A binder for this site on the Hemophilus-specific protein from Bibersteinia trehalosi has to meet two kinds of chemistry at once: a helix that presents leucines among glutamates, and neighboring strands that mix arginine and lysine with small polar side chains. Any effect on binding described here is predicted by a model, as are the structures, and none of it has been measured.

Target sequence: MMKTTNEEKILYEVVSRDDGYSELECTLDYHITSLRSYISPFERKTGVRLLHERTKTENGKRYTRYLCDTAKIAESVIDYLNRKSAKRGGIAFSPTQKQMILNRYTNA

Starting minibinder, 66 residues: QYEISDETIAALMKMPSFRRFFEEFVQSDEWRRAIKKGSLKAALLVALLAFLEAESEAAEAEEEQQ

At the start, the binder's fourth helix lies across the target's helix and strands, while its N-terminal loop and first helix reach target L28 and H31. Edits always name binder positions. Each variant is made from and compared with the current lead, initially the starting design.

The first variant, E53W, replaces a fourth-helix glutamate that rests against target K61 and R62 and hydrogen bonds to the R62 backbone. The modelled interface deteriorates sharply, and the binder has no reliable placement. Tryptophan cannot accept a hydrogen bond as a carboxylate does, and its bulk probably fits poorly against the strand.

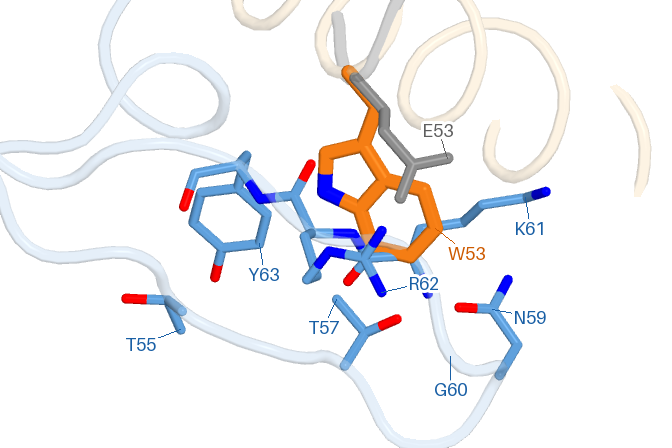
E53W laid onto the earlier pose near target K61 and R62, with the old side chain gray, the new one orange and target residues blue. Only one of the repeated predictions is pictured each time, with dashes for its possible hydrogen bonds; the description keeps to bonds found in a majority of the models.

Y2K+E60A changes a loop tyrosine that covers target L24, E25 and L28 and hydrogen bonds to E25, along with a glutamate paired with target R54. The result is a large deterioration of the modelled interface, with no dependable pose. Losing the aromatic cover, the salt bridge or both could be responsible.

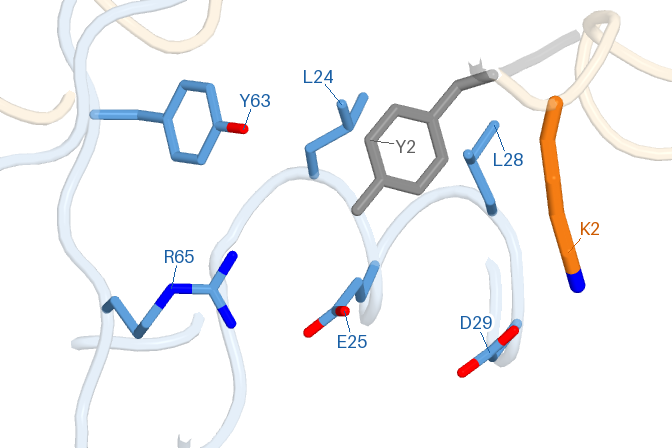
Y2K beside target L24, E25 and L28.

In Y2W+L49N, the same tyrosine changes together with a fourth-helix leucine lying among target L24, T57, K61 and Y63. Again the modelled interface deteriorates severely and the binding mode is uncertain. The larger ring may not fit, or asparagine may cover too little of the leucine's site.

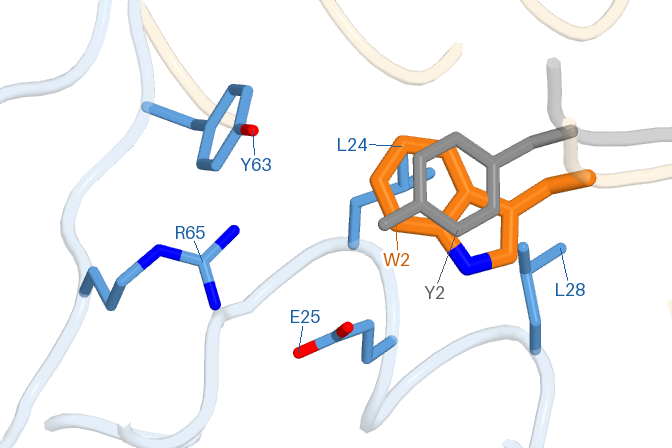
Y2W beside target L24, E25 and L28.

S56E lengthens and charges a fourth-helix serine that hydrogen bonds to target R54 and T64. The modelled interface improves, and this variant becomes the current lead. The glutamate keeps the bond to target T64 and forms a salt bridge with target R36, while binder T8 gains packing and a hydrogen bond at target L28. The new ion pair seems to outweigh the like charge of nearby target E23.

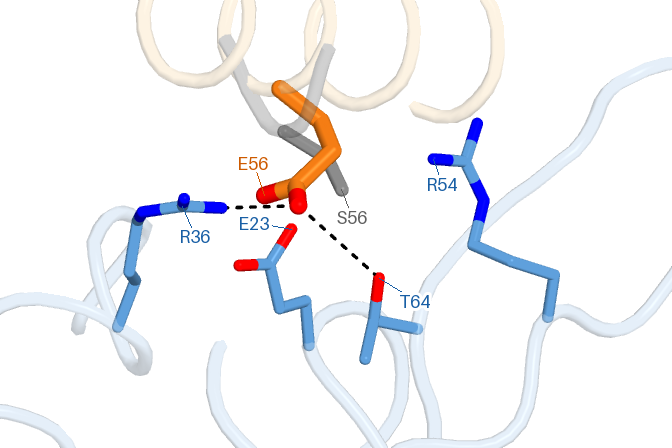
S56E among target E23, R36, R54 and T64.

E7A+L48Q+E63D alters a glutamate against target H31, a leucine on target L24 and T27, and a glutamate paired with target R36. The modelled interface deteriorates greatly, leaving no trustworthy pose. A polar amide on a hydrophobic contact is a plausible cause, though either shortened glutamate could contribute.

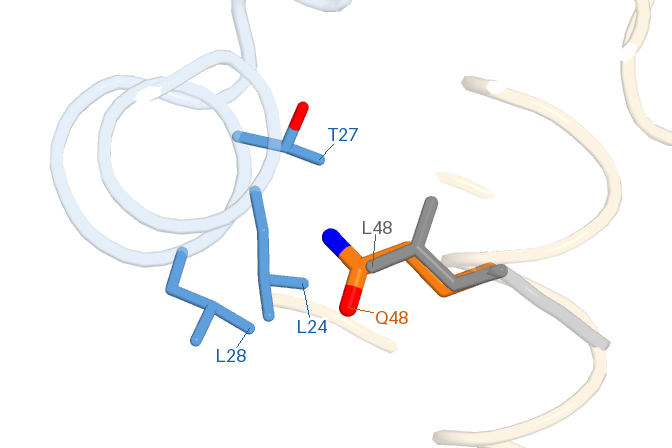
L48Q laid onto the earlier pose near target L24, T27 and L28.

L49Y puts an aromatic ring in place of the leucine among target L24, T57, K61 and Y63. Here the modelled interface deteriorates. Tyrosine keeps the other contacts but misses target Y63, and binder T8 loses its hydrogen bond to the target L28 backbone. The ring may be too large to settle without shifting the binder.

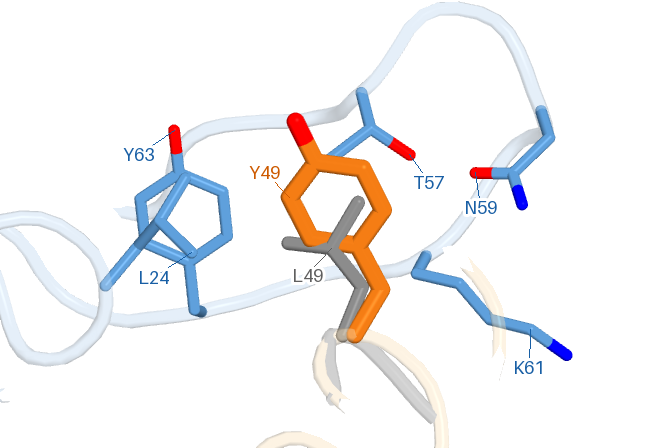
L49Y among target L24, T57, K61 and Y63.

L44M+L49E makes that same leucine acidic and changes another that has no lasting target contact. With this pair the modelled interface improves, and both edits join the current lead. Binder E49 still lies against target L24, T57 and K61, and now hydrogen bonds to target T57 and N59; binder M44 makes no steady contact. Binder E53 trades a salt bridge with target K61 for packing against target R62, and binder T8 loses its bond to the target L28 backbone. Glutamate plausibly suits this partly polar site, although its effect is not separated from the methionine's.

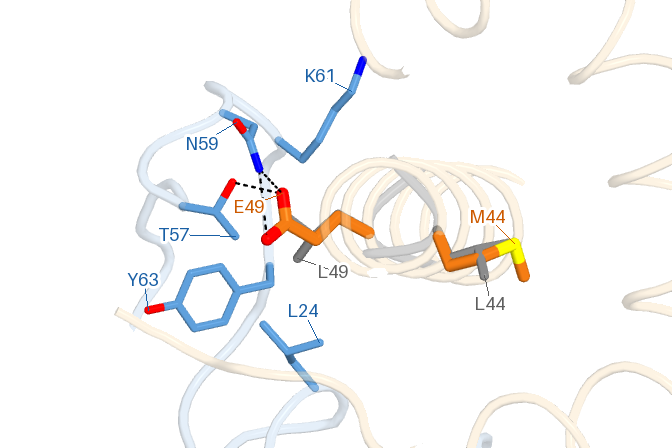
L44M+L49E with target L24, T57, N59 and K61.

E3L+E30R replaces a loop glutamate that grazes target L28 and a third-helix glutamate paired with target K61. A steep deterioration of the modelled interface follows. Binder L3 still only grazes target L28, and binder R30 just reaches target N59. Binder E49 loses hold of target T57, and binder E53 its bond to the target R62 backbone. Reversing the charge opposite a lysine likely unsettles this whole region.

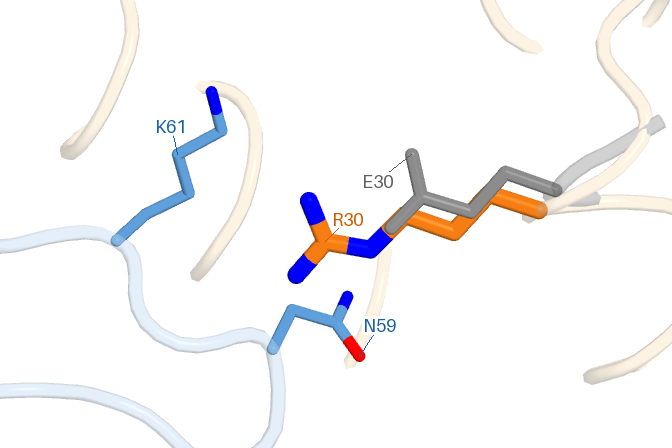
E30R near target N59 and K61.

Y2L+L45P+E63D edits the tyrosine on the target helix, a fourth-helix leucine that brushes target L24, and the glutamate paired with target R36. The modelled interface deteriorates drastically, and no convincing pose emerges. Proline could break the helix, but the lost tyrosine ring and the shorter acid are also suspects.

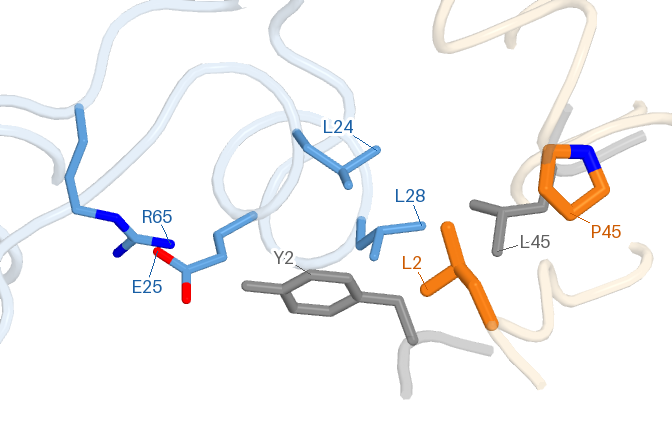
Y2L+L45P with target L24, E25 and L28.

E49T shortens the glutamate that hydrogen bonds to target T57 and N59. The modelled interface holds about level, and the current lead stays. Threonine touches target L24, T57 and K61 without those bonds. Binder A50 and L52 gain packing on target K61 and E23, respectively, while binder E56 and E57 lose salt bridges to target R54 and R62. The glutamate's hydrogen bonds thus appear dispensable, perhaps because a smaller residue lets its neighbors close in.

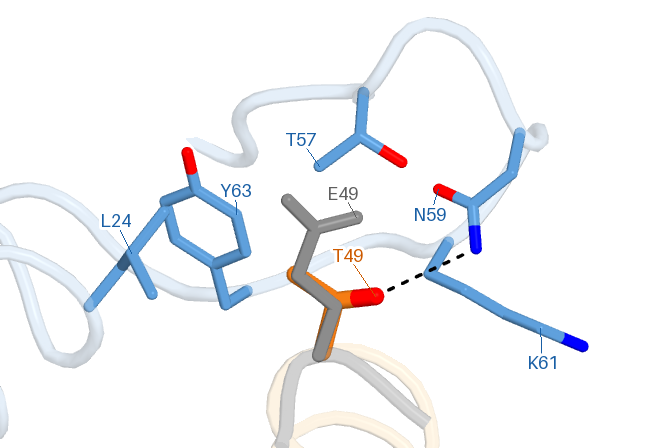
E49T among target L24, T57, N59 and K61.

E30K reverses the charge of the glutamate paired with target K61, with no accompanying edit. The modelled interface deteriorates sharply. The lysine finds no stable partner, and binder E49 loses its contact with target T57 and its packing on target N59. Together with the arginine variant, this suggests that the acid holds the binder against this part of the target, where a positive charge is repelled.

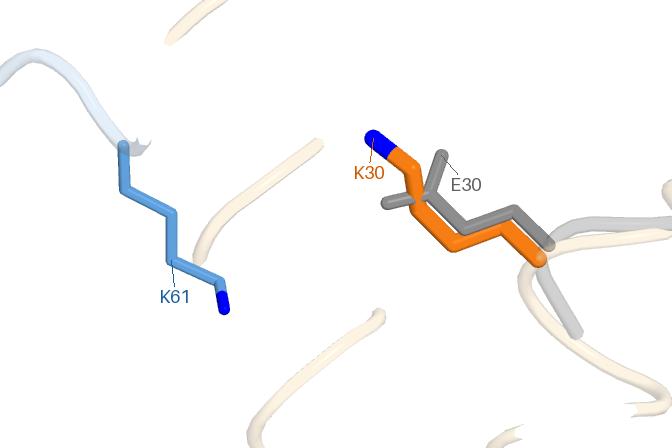
E30K opposite target K61.

Y2R+T8L+L52S changes the tyrosine on the target helix, a threonine that touches target L28 and hydrogen bonds to target H31, and a leucine on target L24 and T33. Overall, the modelled interface deteriorates. Binder R2 forms salt bridges with target E25 and D29 but sits near the like-charged target R17. Binder L8 lies on target T27, L28 and H31 without the hydrogen bond, and binder S52 reaches only target L24. Binder A11, F51 and A59 also lose contacts, so the new ion pairs apparently do not repay the lost packing.

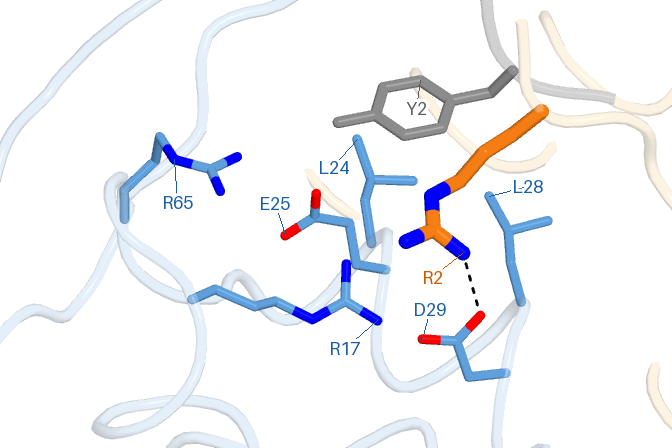
Y2R near target R17, E25, L28 and D29.

L52T changes only the fourth-helix leucine that spans target L24 and T33. The modelled interface deteriorates with this edit too. Threonine leaves both partners and touches target E23 instead. New contacts elsewhere, including a hydrogen bond from binder Y2 to target R65, do not compensate, which suggests that this position needs leucine's nonpolar reach.

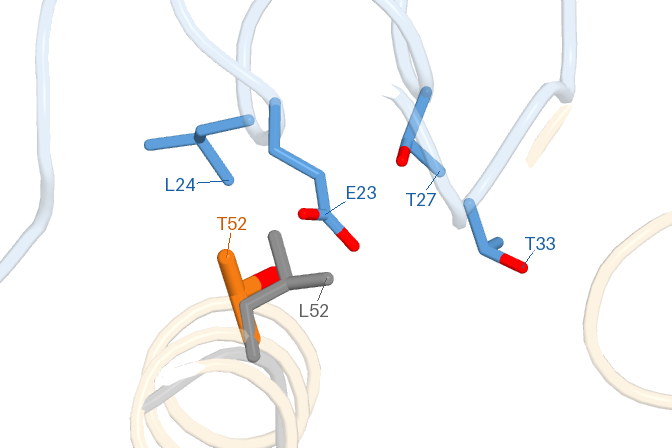
L52T among target E23, L24 and T33.

Q1I+L48N replaces the N-terminal glutamine, which rests on target E58, and the leucine on target L24 and T27. The deterioration of the modelled interface is large, and the binder cannot be placed with confidence. Both variants with an amide at binder position 48 behave this way, hinting at a need for hydrophobic packing, though neither isolates the edit.

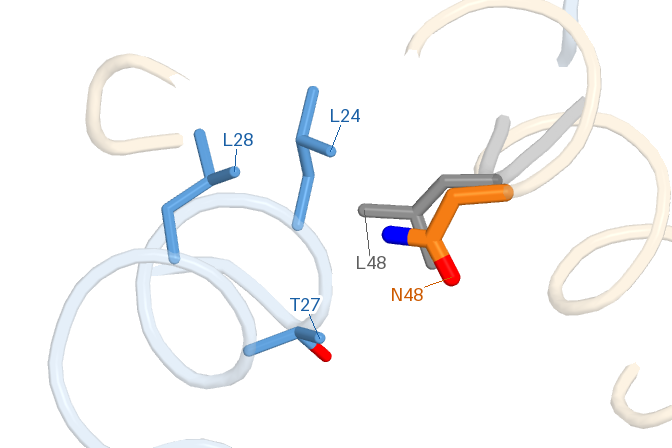
L48N laid onto the earlier pose near target L24, T27 and L28.

E3Y+A11V+E60L alters the glutamate that grazes target L28, a first-helix alanine against target H31, and the glutamate paired with target R54. The modelled interface improves, and all three edits pass into the current lead. Binder Y3 remains at the fringe of target L28, and binder V11 stays on target H31. Binder L60 gives up the salt bridge and lies against target R36, which binder A59 no longer touches. More nonpolar surface against the histidine ring or the arginine's carbon chain may help, but no single edit can be credited.

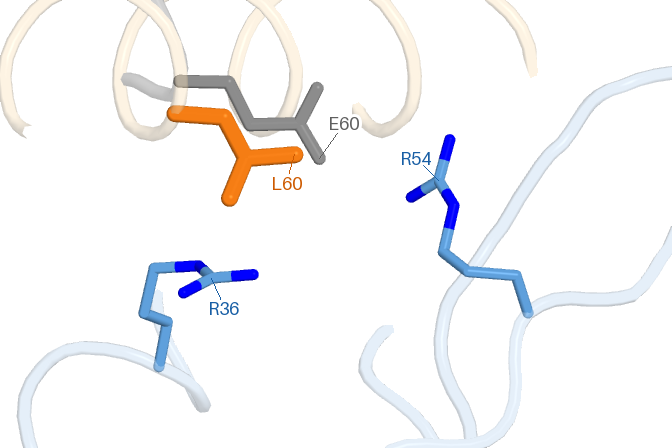
E60L near target R36 and R54.

E24K reverses the charge of a second-helix glutamate with no persistent target contact. The modelled interface is essentially unchanged, and the edit is not carried forward. The lysine likewise has no steady partner, which probably explains why this reversal is tolerated.

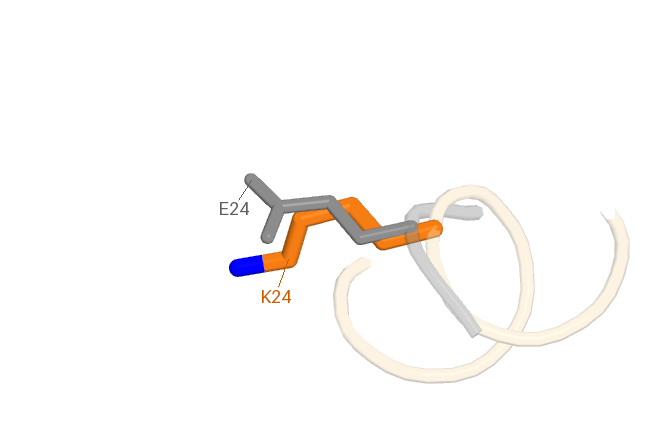
E24K, with no target residue close enough to draw.

L12S+M15H+E49V changes a first-helix leucine lightly touching target T27 and T33, a loop methionine on target T33, and the glutamate bonded to target T57 and N59. The modelled interface deteriorates severely, with no credible pose. Serine might weaken the binder's own packing, and histidine or valine might fit the target poorly, but there are no contacts to decide among these explanations.

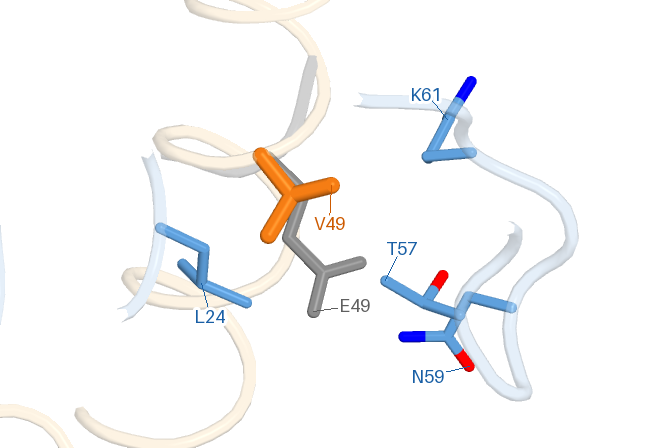
E49V among target L24, T57, N59 and K61.

The best design overall carries E3Y+A11V+L44M+L49E+S56E+E60L. Its modelled interface is greatly improved over the start and is predicted with confidence.

Final sequence: QYYISDETIAVLMKMPSFRRFFEEFVQSDEWRRAIKKGSLKAAMLVALEAFLEAEEEAALAEEEQQ

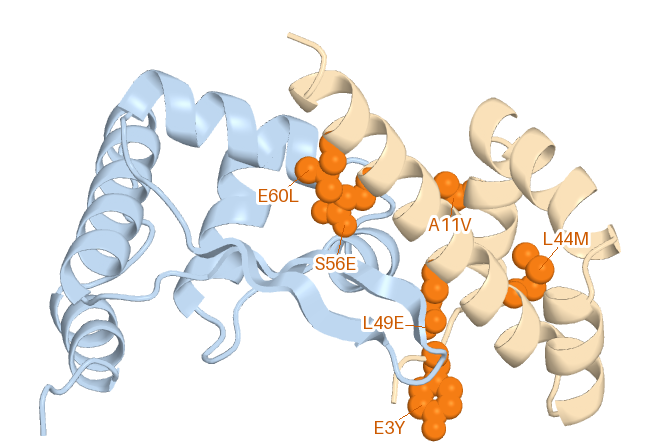
The whole final complex, with the target pale blue, the binder pale orange and side chains that differ from the start as orange spheres.

On the target's helix and adjoining loop, the predictions favor hydrophobic cover: binder Y2 over target L24, E25 and L28, binder L48 on target L24 and T27, and binder L52 between target L24 and T33. Of these, only position 52 is tested alone. Binder T8 and V11 meet target H31, and binder M15 and F51 meet target T33.

Toward the target's basic residues, the predictions favor well-placed glutamates: binder E30 for target K61, binder E53 for target R62 and its backbone, and binder E56 for target R36, R54 and T64. Not every ion pair is needed, since the best design has leucine at binder position 60. At binder position 49, glutamate and threonine serve about equally. The predictions argue against a positive charge at binder position 30, bulky aromatics at 49 or 53 and small polar residues at 52, and, less certainly, against amides at 48, proline in the fourth helix or replacing the tyrosine at position 2.